A minibinder for PTS sugar transporter subunit IIA

The starting design is an 81-residue helical minibinder that rests mainly its first helix against the target, PTS sugar transporter subunit IIA from a Chlamydiota bacterium. All structures and binding effects here are a computer model's estimates, not measurements.

Target: MPISEIYQSSLIIPDAIVFFEKASQIEVIDTLFSAVLDPLQGLEPQSIRERILEREGLSSTCIGAQIAIPHVKVEGLDRFILSLGVHKEGVDWSASDGMGVHLILLILGPDVEPIYYLNYLSSLTRRLKNHNLKEKLMSSQTAQEAFEIFKTEDESWI

Starting binder: MSEKEFEDILEDAVFLMEAKKGLTESILKAMSSEEYASLMDEHIDNLIENAKGNKEAVDLLKKNKDEFIERAVELHAKFKQ

Predicted complex (target, then binder):
């Protein structure tokens, strides 16, 4: 399968974009996971949720720039599934710099070859760390607005 | 440990190391295998320190550290092709 087809099948959708004011880390993860429950039916969603929390507990997925990327690999998934949180006040994610995070990208990844898996994840984190993209997302006020911003940056991937 | 479990841990470690260090595609393509191995070595030491209090996790990481680094260097080399 061409790399471009893998990336296109994983586009975030507006229903998977959530704005938060004061939510805790657990509330953010639960809400973002709930936003993508439908495509996970038949894949034991409660077990997937537990693995997200277990993975986060081993080491924080904060990658700097006030961004966190809670993630797990899901057996039986045939595409990447994304959920985006925009936290206006910032939420504690145990970042080494002591700063709260404002962008949270929940990533559920398929069982694909490591080189494709890593290329996709790396491209996402590069886009999120781009100051212009982050600034635009933080200024957005609706899920549709955030979706259009994220979609435009993702389409430049190829 | 199964090959799948090893591979999942390897992929997670590579992803987080590169993301936390801000390693762009151009940086990775210009980076030598020796430099990449050194960054992965440091990252795994940090994982071991963060896992302090979980003896099973610490033992697993210490036992497999060299192989994690070798396999990560192989993935880096494939990326550069």
């Amino acid at each position: 399968m061409p790399i471009s087809e893998i990336y296109q099948s994983s586009l975030i959708i507006p229903d998977a974009i959530v704005f938060f004011e004061k939510a805790s880390q657990i509330e953010v993860i639960d809400t973002l996971f709930s936003a993508v429950l439908d495509p996970l039916q038949g894949l034991e969603p409660q077990s997937i949720r537990e693995r997200i929390l277990e993975r986060e507990g081993l080491s924080s997925t904060c990658i700097g720039a006030q961004i966190a990327i809670p993630h797990v690999k899901v057996e039986g998934l045939d595409r990447f599934i994304l959920s985006l949180g925009v936290h206006k006040e910032g939420v504690d994610w145990s970042a080494s710099d002591g700063m709260g995070v404002h962008l949270i990208l929940l990533i559920l990844g398929p069982d694909v070859e490591p080189i494709y898996y890593l290329n996709y994840l790396s491209s996402l984190t590069r886009r999120l760390k781009n100051h212009n993209l982050k600034e635009k997302l933080m200024s957005s006020q609706t899920a549709q607005e955030a979706f259009e911003i994220f979609k435009t940056e993702d389409e430049s991937w190829i | 440990m199964s090959e799948k479990e090893f591979e999942d841990i390897l992929e997670d470690a590579v992803f987080l190391m590169e993301a936390k260090k801000g390693l762009t595609e151009s940086i990775l393509k210009a980076m030598s295998s020796e430099e990449y191995a050194s960054l992965m070595d440091e990252h795994i030491d940090n994982l071991i320190e963060n896992a302090k209090g979980n003896k099973e996790a610490v033992d697993l990481l210490k036992k497999n550290k060299d192989e994690f680094i070798e396999r990560a260097v192989e993935l880096h080399a494939k990326f550069k092709q």

Binder D8, E11 and D12 form salt bridges with target K73 and R55. Further along the helix, binder V14, F15, L16 and A19 lie against a largely nonpolar target surface that includes I63, I69, H71, L118 and L121. Each step alters the parent, the best design so far. Substitutions always refer to the binder.

Step 1. Binder D12 pairs with target R55 and hydrogen-bonds to target H71, while binder L75 rests on target P114. Is D12T/L75K expected to increase affinity?

Result: No, a large decrease is expected, with no reliable pose. Losing the salt bridge or putting a charge against proline could each be responsible.

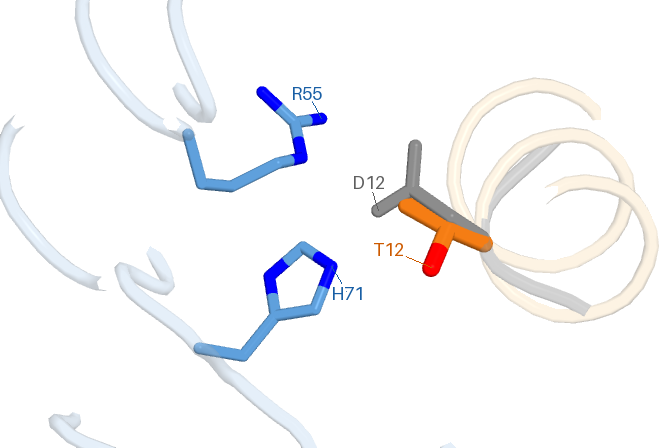
D12T overlaid on the parent's pose near target R55 and H71, with the old side chain gray, the new one orange and target residues blue. The close-ups each come from a single predicted structure, whose polar contacts are dashed; the discussion ignores those that don't recur across predictions.

Step 2. Binder A19 sits against target I63, its backbone bonded to target K129, and binder F79 grazes target I115 and N119. Is A19D/F79L an upgrade or a downgrade?

Result: A large predicted downgrade, without a dependable pose. Burying aspartate beside isoleucine is plausibly costly, though F79L may contribute.

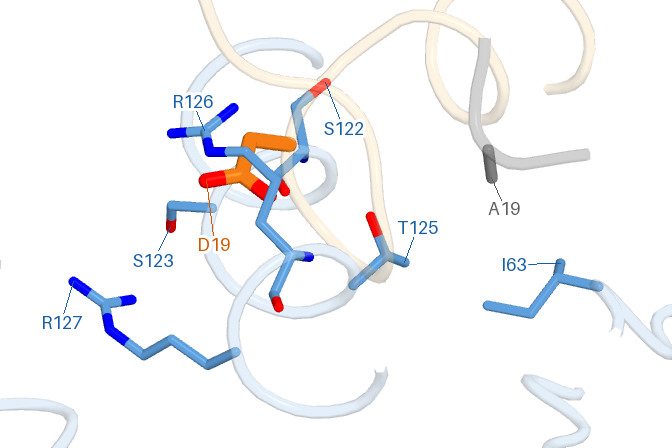
A19D overlaid on the parent's pose near target I63, T125 and R126.

Step 3. Binder E25 brushes target R126, and binder A51 has no lasting contact. With E25L/A51L, does binding go down?

Result: No, it is predicted to rise, and this becomes the parent. Binder L25 lies along target R126 and binder L51 reaches target L58, although binder K20 loses its bond to the target C62 backbone. Added nonpolar contact probably helps, at either site or both.

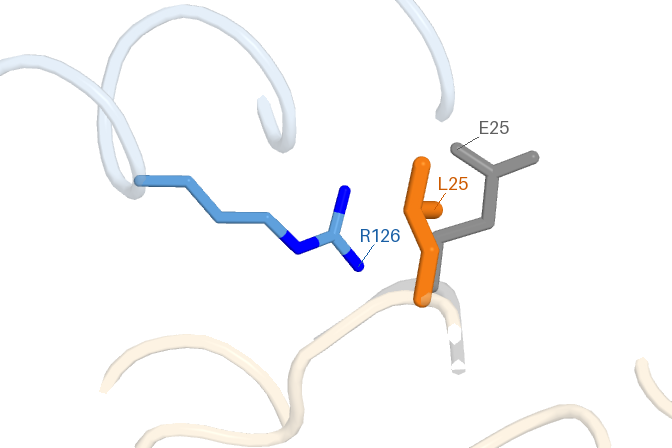
E25L beside target R126.

Step 4. Binder A19 now touches target I63 and T125, while binder loop residue L23 makes no steady contact. What is the expected effect of A19V/L23Y?

Result: Binding is expected to diminish sharply, and the pose becomes uncertain. Valine may crowd a space suited to alanine, or tyrosine may disturb the loop.

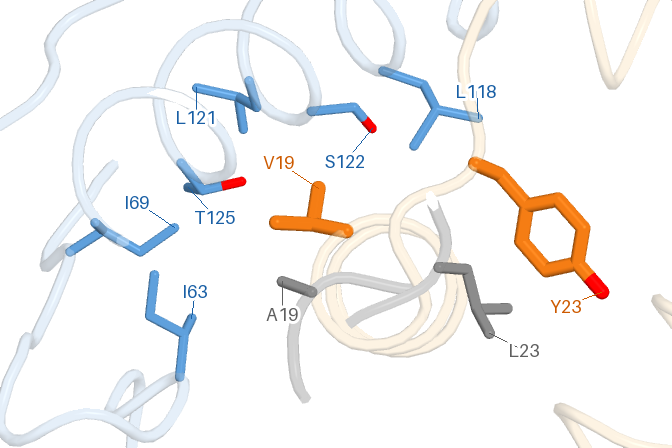
A19V/L23Y with target I63, I69, L121 and T125.

Step 5. Binder L25 leans on target R126. Is L25M expected to increase affinity?

Result: No real change is expected, so the parent stays. Methionine keeps that contact, suggesting that either side chain can cover arginine's hydrocarbon stem. Binder A19 slips off target T125.

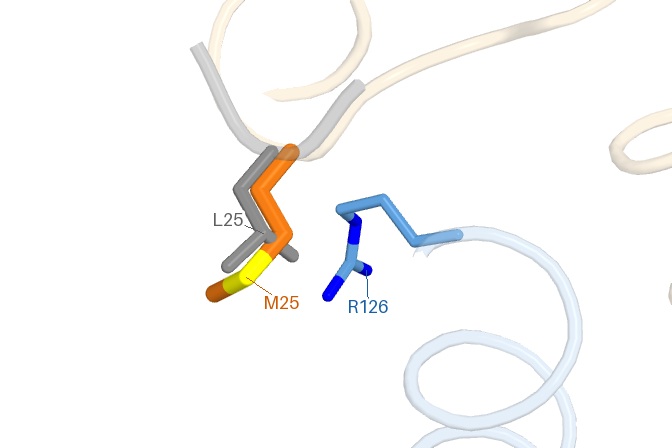
L25M beside target R126.

Step 6. Binder E7 grazes target P114, and binder N54 grazes target L58. Is E7R/N54G an upgrade or a downgrade?

Result: Neither; it is a predicted sideways move and is not kept. Binder R7 meets target P114 and pairs with target D111, but binder K4 loses its own bridge to D111, and R7 sits near the like charge of target K73. Binder G54 loses contact, while binder K52 gains a backbone bond to target L58. These changes may cancel.

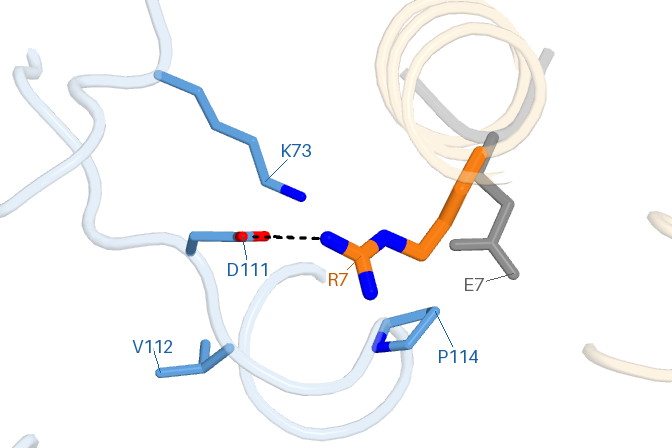
E7R among target K73, D111 and P114.

Step 7. Binder L23 has no steady target contact, and binder L75 lightly touches target P114, I115 and L118. With L23A/L75A, does binding go down?

Result: Yes, it is predicted to drop steeply, leaving no trustworthy pose. Such light contacts hardly explain this; either leucine may support the binder's own fold.

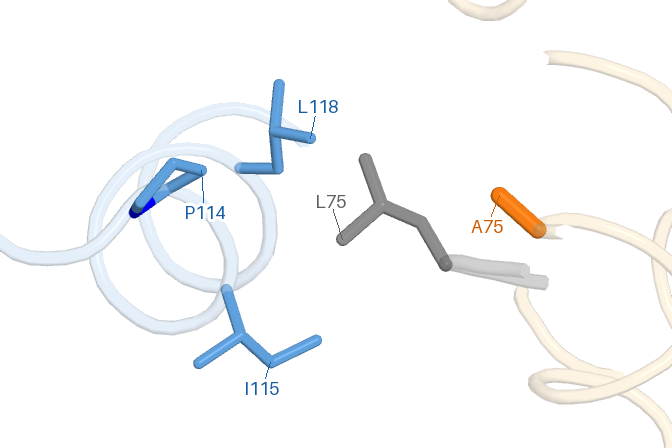
L75A near target P114, I115 and L118.

Step 8. Binder F15 lies against target I69, H71, L121 and T125. What is the expected effect of F15L?

Result: It is expected to enhance binding and becomes the parent. Leucine keeps all but the T125 contact. Binder L16 shifts from target H71 to T61, and binder E18 gains a hydrogen bond to target S122. The smaller side chain may let the helix settle better.

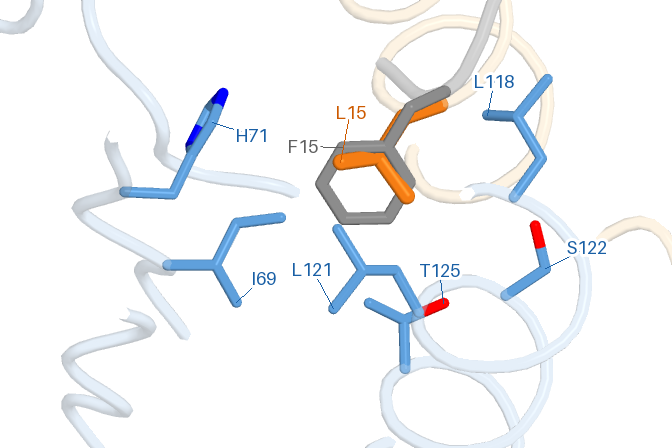
F15L among target I69, H71, L121 and T125.

Step 9. Binder D12 engages target R55 and H71, and binder K20 rests on target I63. Is D12E/K20Y expected to increase affinity?

Result: No, a large decrease is expected. Binder E12 keeps the aspartate's partners, and binder Y20 retains target I63 while bonding to target S96 and, through its backbone, K129. Binder L16 leaves target T61, but the contacts do not explain so large a loss.

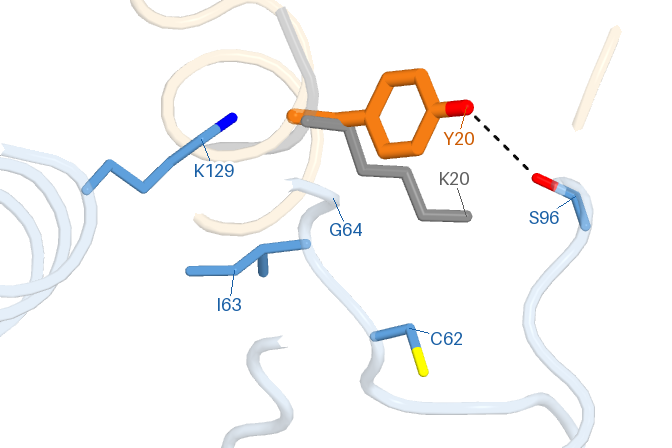
K20Y near target I63, S96 and K129.

Step 10. Binder E11 pairs with target K73 and touches P114, Y117 and L118; binder L15 touches target I69, H71 and L121. Is E11A/L15F an upgrade or a downgrade?

Result: A predicted downgrade. Alanine retains only target P114. Phenylalanine touches more of the target and binder K20 regains backbone partners, but the contacts gained in step 8 disappear. Restoring the ring probably hurts, and the missing salt bridge may too.

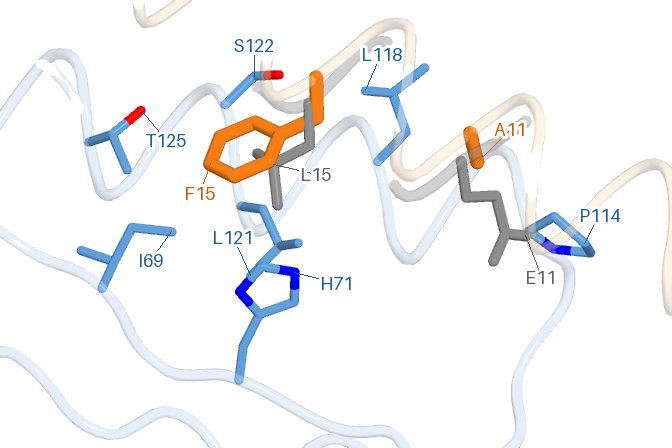
E11A/L15F with target I69, H71, P114 and L121.

Step 11. Binder T24 skims target R126, and binder N50 has no lasting contact. With T24S/N50E, does binding go down?

Result: No, it is predicted to go up, and both substitutions carry forward. Binder S24 still skims R126, while binder E50 settles against target S59. That added contact may help, though the two substitutions cannot be separated.

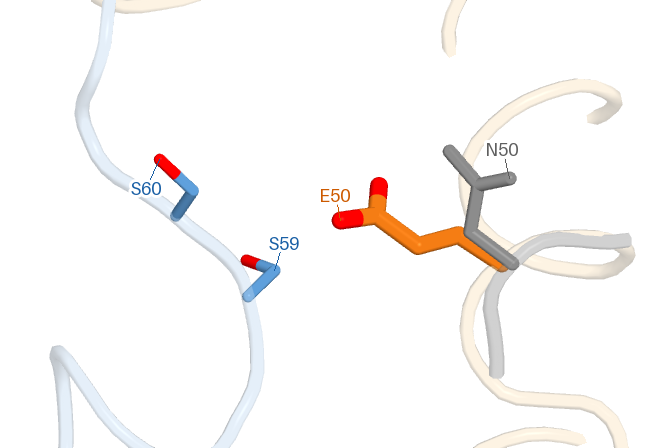
N50E beside target S59 and S60.

Step 12. Binder L15 rests on target I69 and L121, and binder L25 now only brushes target R126. What is the expected effect of L15Y/L25Q?

Result: Binding is expected to diminish greatly. Tyrosine adds target H71 and glutamine grazes target N119 and R126, but binder L16 and E18 lose target T61 and S122. A ring at position 15 may again unseat the helix, though L25Q could share the blame.

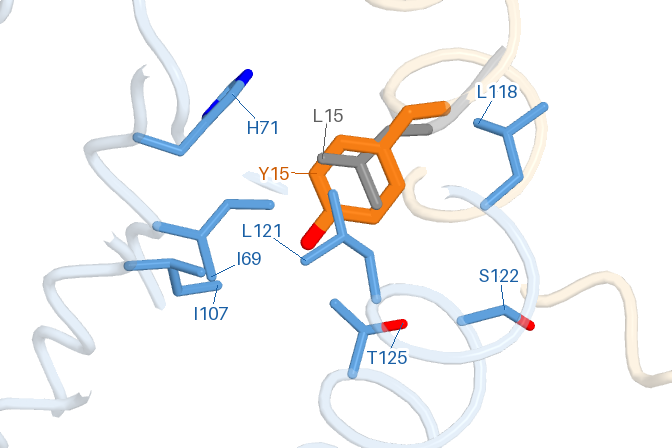
L15Y among target I69, H71, L121 and S122.

Step 13. Binder M40 makes no steady target contact, while binder L51 meets target L58. Is M40F/L51A expected to increase affinity?

Result: No, a decrease is expected. Neither new residue holds a target contact. Losing the leucine pair is the likely cost, consistent with step 3, although M40F could affect the fold.

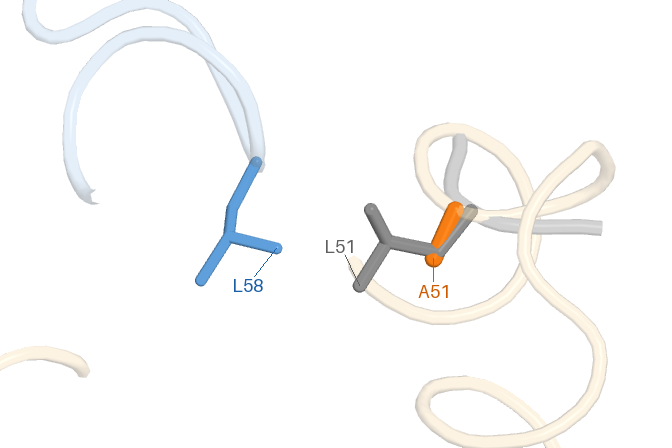
L51A near target L58.

Step 14. Binder L15 sits on target I69 and L121, and binder L47 grazes target S59. Is L15M/L47V an upgrade or a downgrade?

Result: A predicted downgrade. Methionine adds target H71, binder L16 moves from target T61 to I69, and valine loses S59. Leucine's shape may suit position 15 better, or shortening residue 47 may matter.

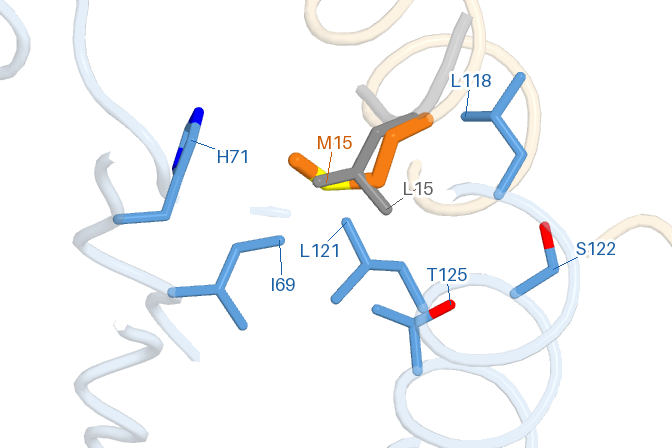
L15M among target I69, H71 and L121.

Step 15. Binder K4 just reaches target E75, and binder D12 holds target R55 and H71. With K4R/D12I, does binding go down?

Result: Yes, a steep drop is predicted, with no reliable pose. K4R preserves charge, so suspicion falls on isoleucine, which can form neither of aspartate's polar bonds.

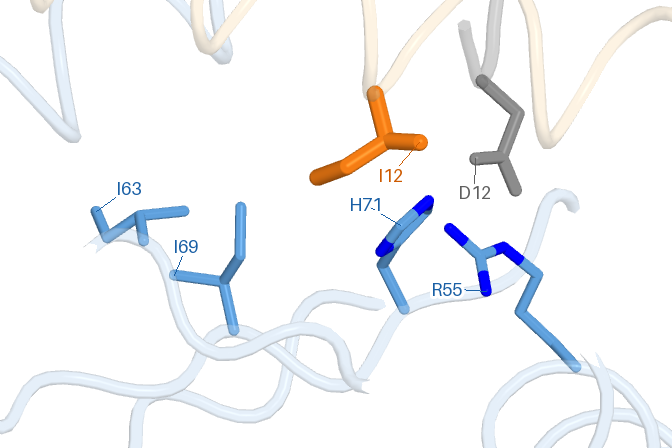
D12I near target R55 and H71.

Step 16. Binder K78 brushes target I115. What is the expected effect of K78W?

Result: Essentially no effect is expected, and the parent stays. Tryptophan makes fuller contact with target I115, but extra bulk here apparently adds little.

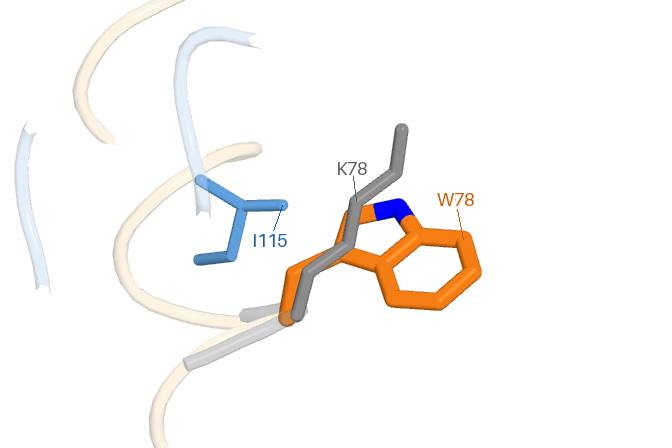
K78W beside target I115.

Step 17. Binder E11 pairs with target K73 and lies on P114 and Y117; binder F79 skims target I115 and N119. Is E11D/F79Q expected to increase affinity?

Result: No, a decrease is expected. Aspartate keeps target K73 and P114 but loses Y117, and glutamine rests on target I115. Glutamate's reach may matter beyond its charge, though F79Q is not ruled out.

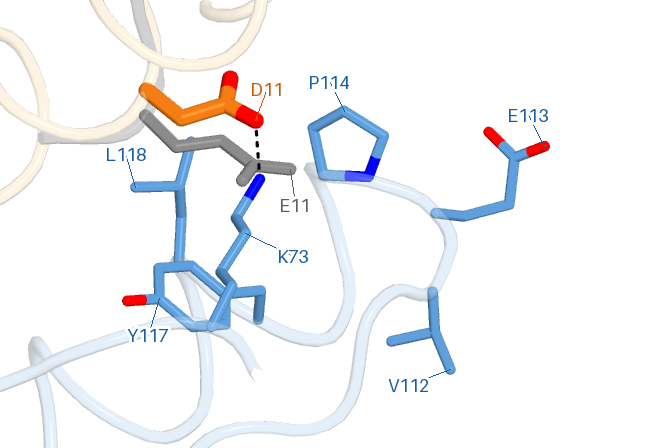
E11D near target K73, P114 and Y117.

Step 18. Binder K20 lies on target I63, its backbone bonded to target K129. Is K20F an upgrade or a downgrade?

Result: A large predicted downgrade, with no convincing pose. This site seems to suit flexible, charged lysine better than a rigid ring, which could also account for step 9.

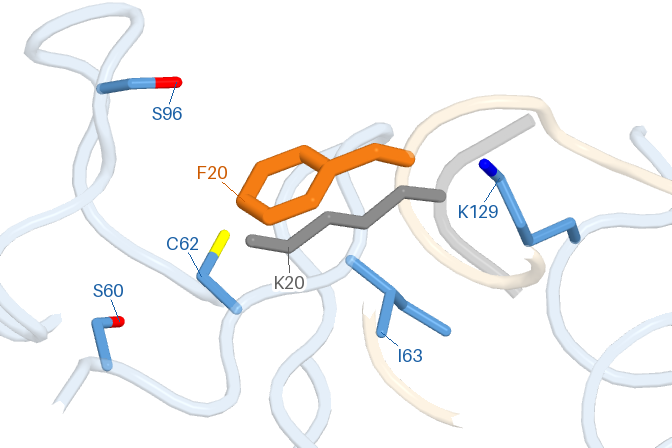
K20F overlaid on the parent's pose near target S60, C62, I63 and K129.

Step 19. Binder E7 grazes target P114, and binder L25 grazes target R126. With E7L/L25I, does binding go down?

Result: Yes, it is predicted to drop sharply. Binder L7 has no steady contact, binder I25 lands on target N119, and binder L16 and F79 gain target I69 and I115. The binder seems to shift, but the contacts do not identify the cause.

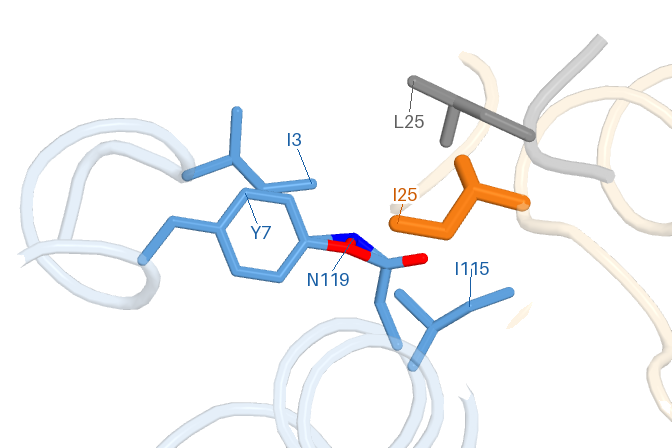
L25I with the parent laid onto the new pose, near target I3, Y7, I115 and N119.

The best design is the one from step 11, carrying F15L/T24S/E25L/N50E/A51L. It is predicted to bind far better than the start, with a confidently modelled interface.

Final binder: MSEKEFEDILEDAVLLMEAKKGLSLSILKAMSSEEYASLMDEHIDNLIEELKGNKEAVDLLKKNKDEFIERAVELHAKFKQ

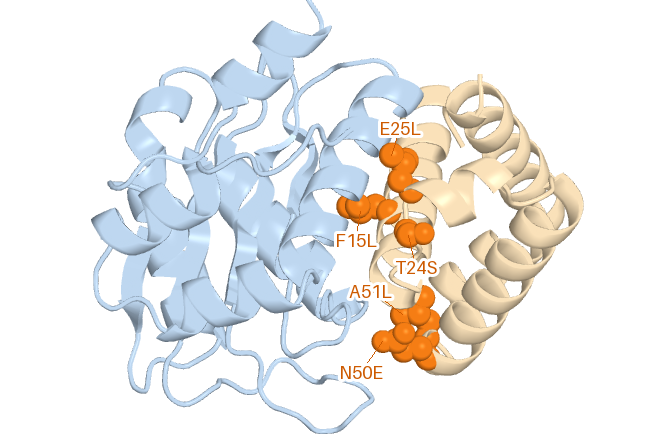
The final complex, with the target pale blue, the binder pale orange and side chains that differ from the start as orange spheres.

The predictions favor a first helix with acidic residues at binder positions 8, 11 and 12, facing target K73, R55 and H71, and with glutamate's length at 11. Beyond these, they favor modest nonpolar side chains: V14 on target L118, leucine at 15 on target I69 and L121, L16 on target T61 and a small A19 against target I63. Binder E18 bonds to target S122, and position 20 is best left as lysine. Around this helix, the favored design places L51 on target L58, E50 on target S59 and L75 on target P114 and I115, while leucine and methionine serve about equally at 25.

The clearest things to avoid, in these predictions, are aromatic rings at binder positions 15 and 20. Removing the acid at 12, enlarging A19 and replacing L23 or L75 also look risky, though each was tried only alongside another substitution. More contact alone does not ensure better predicted binding to this target.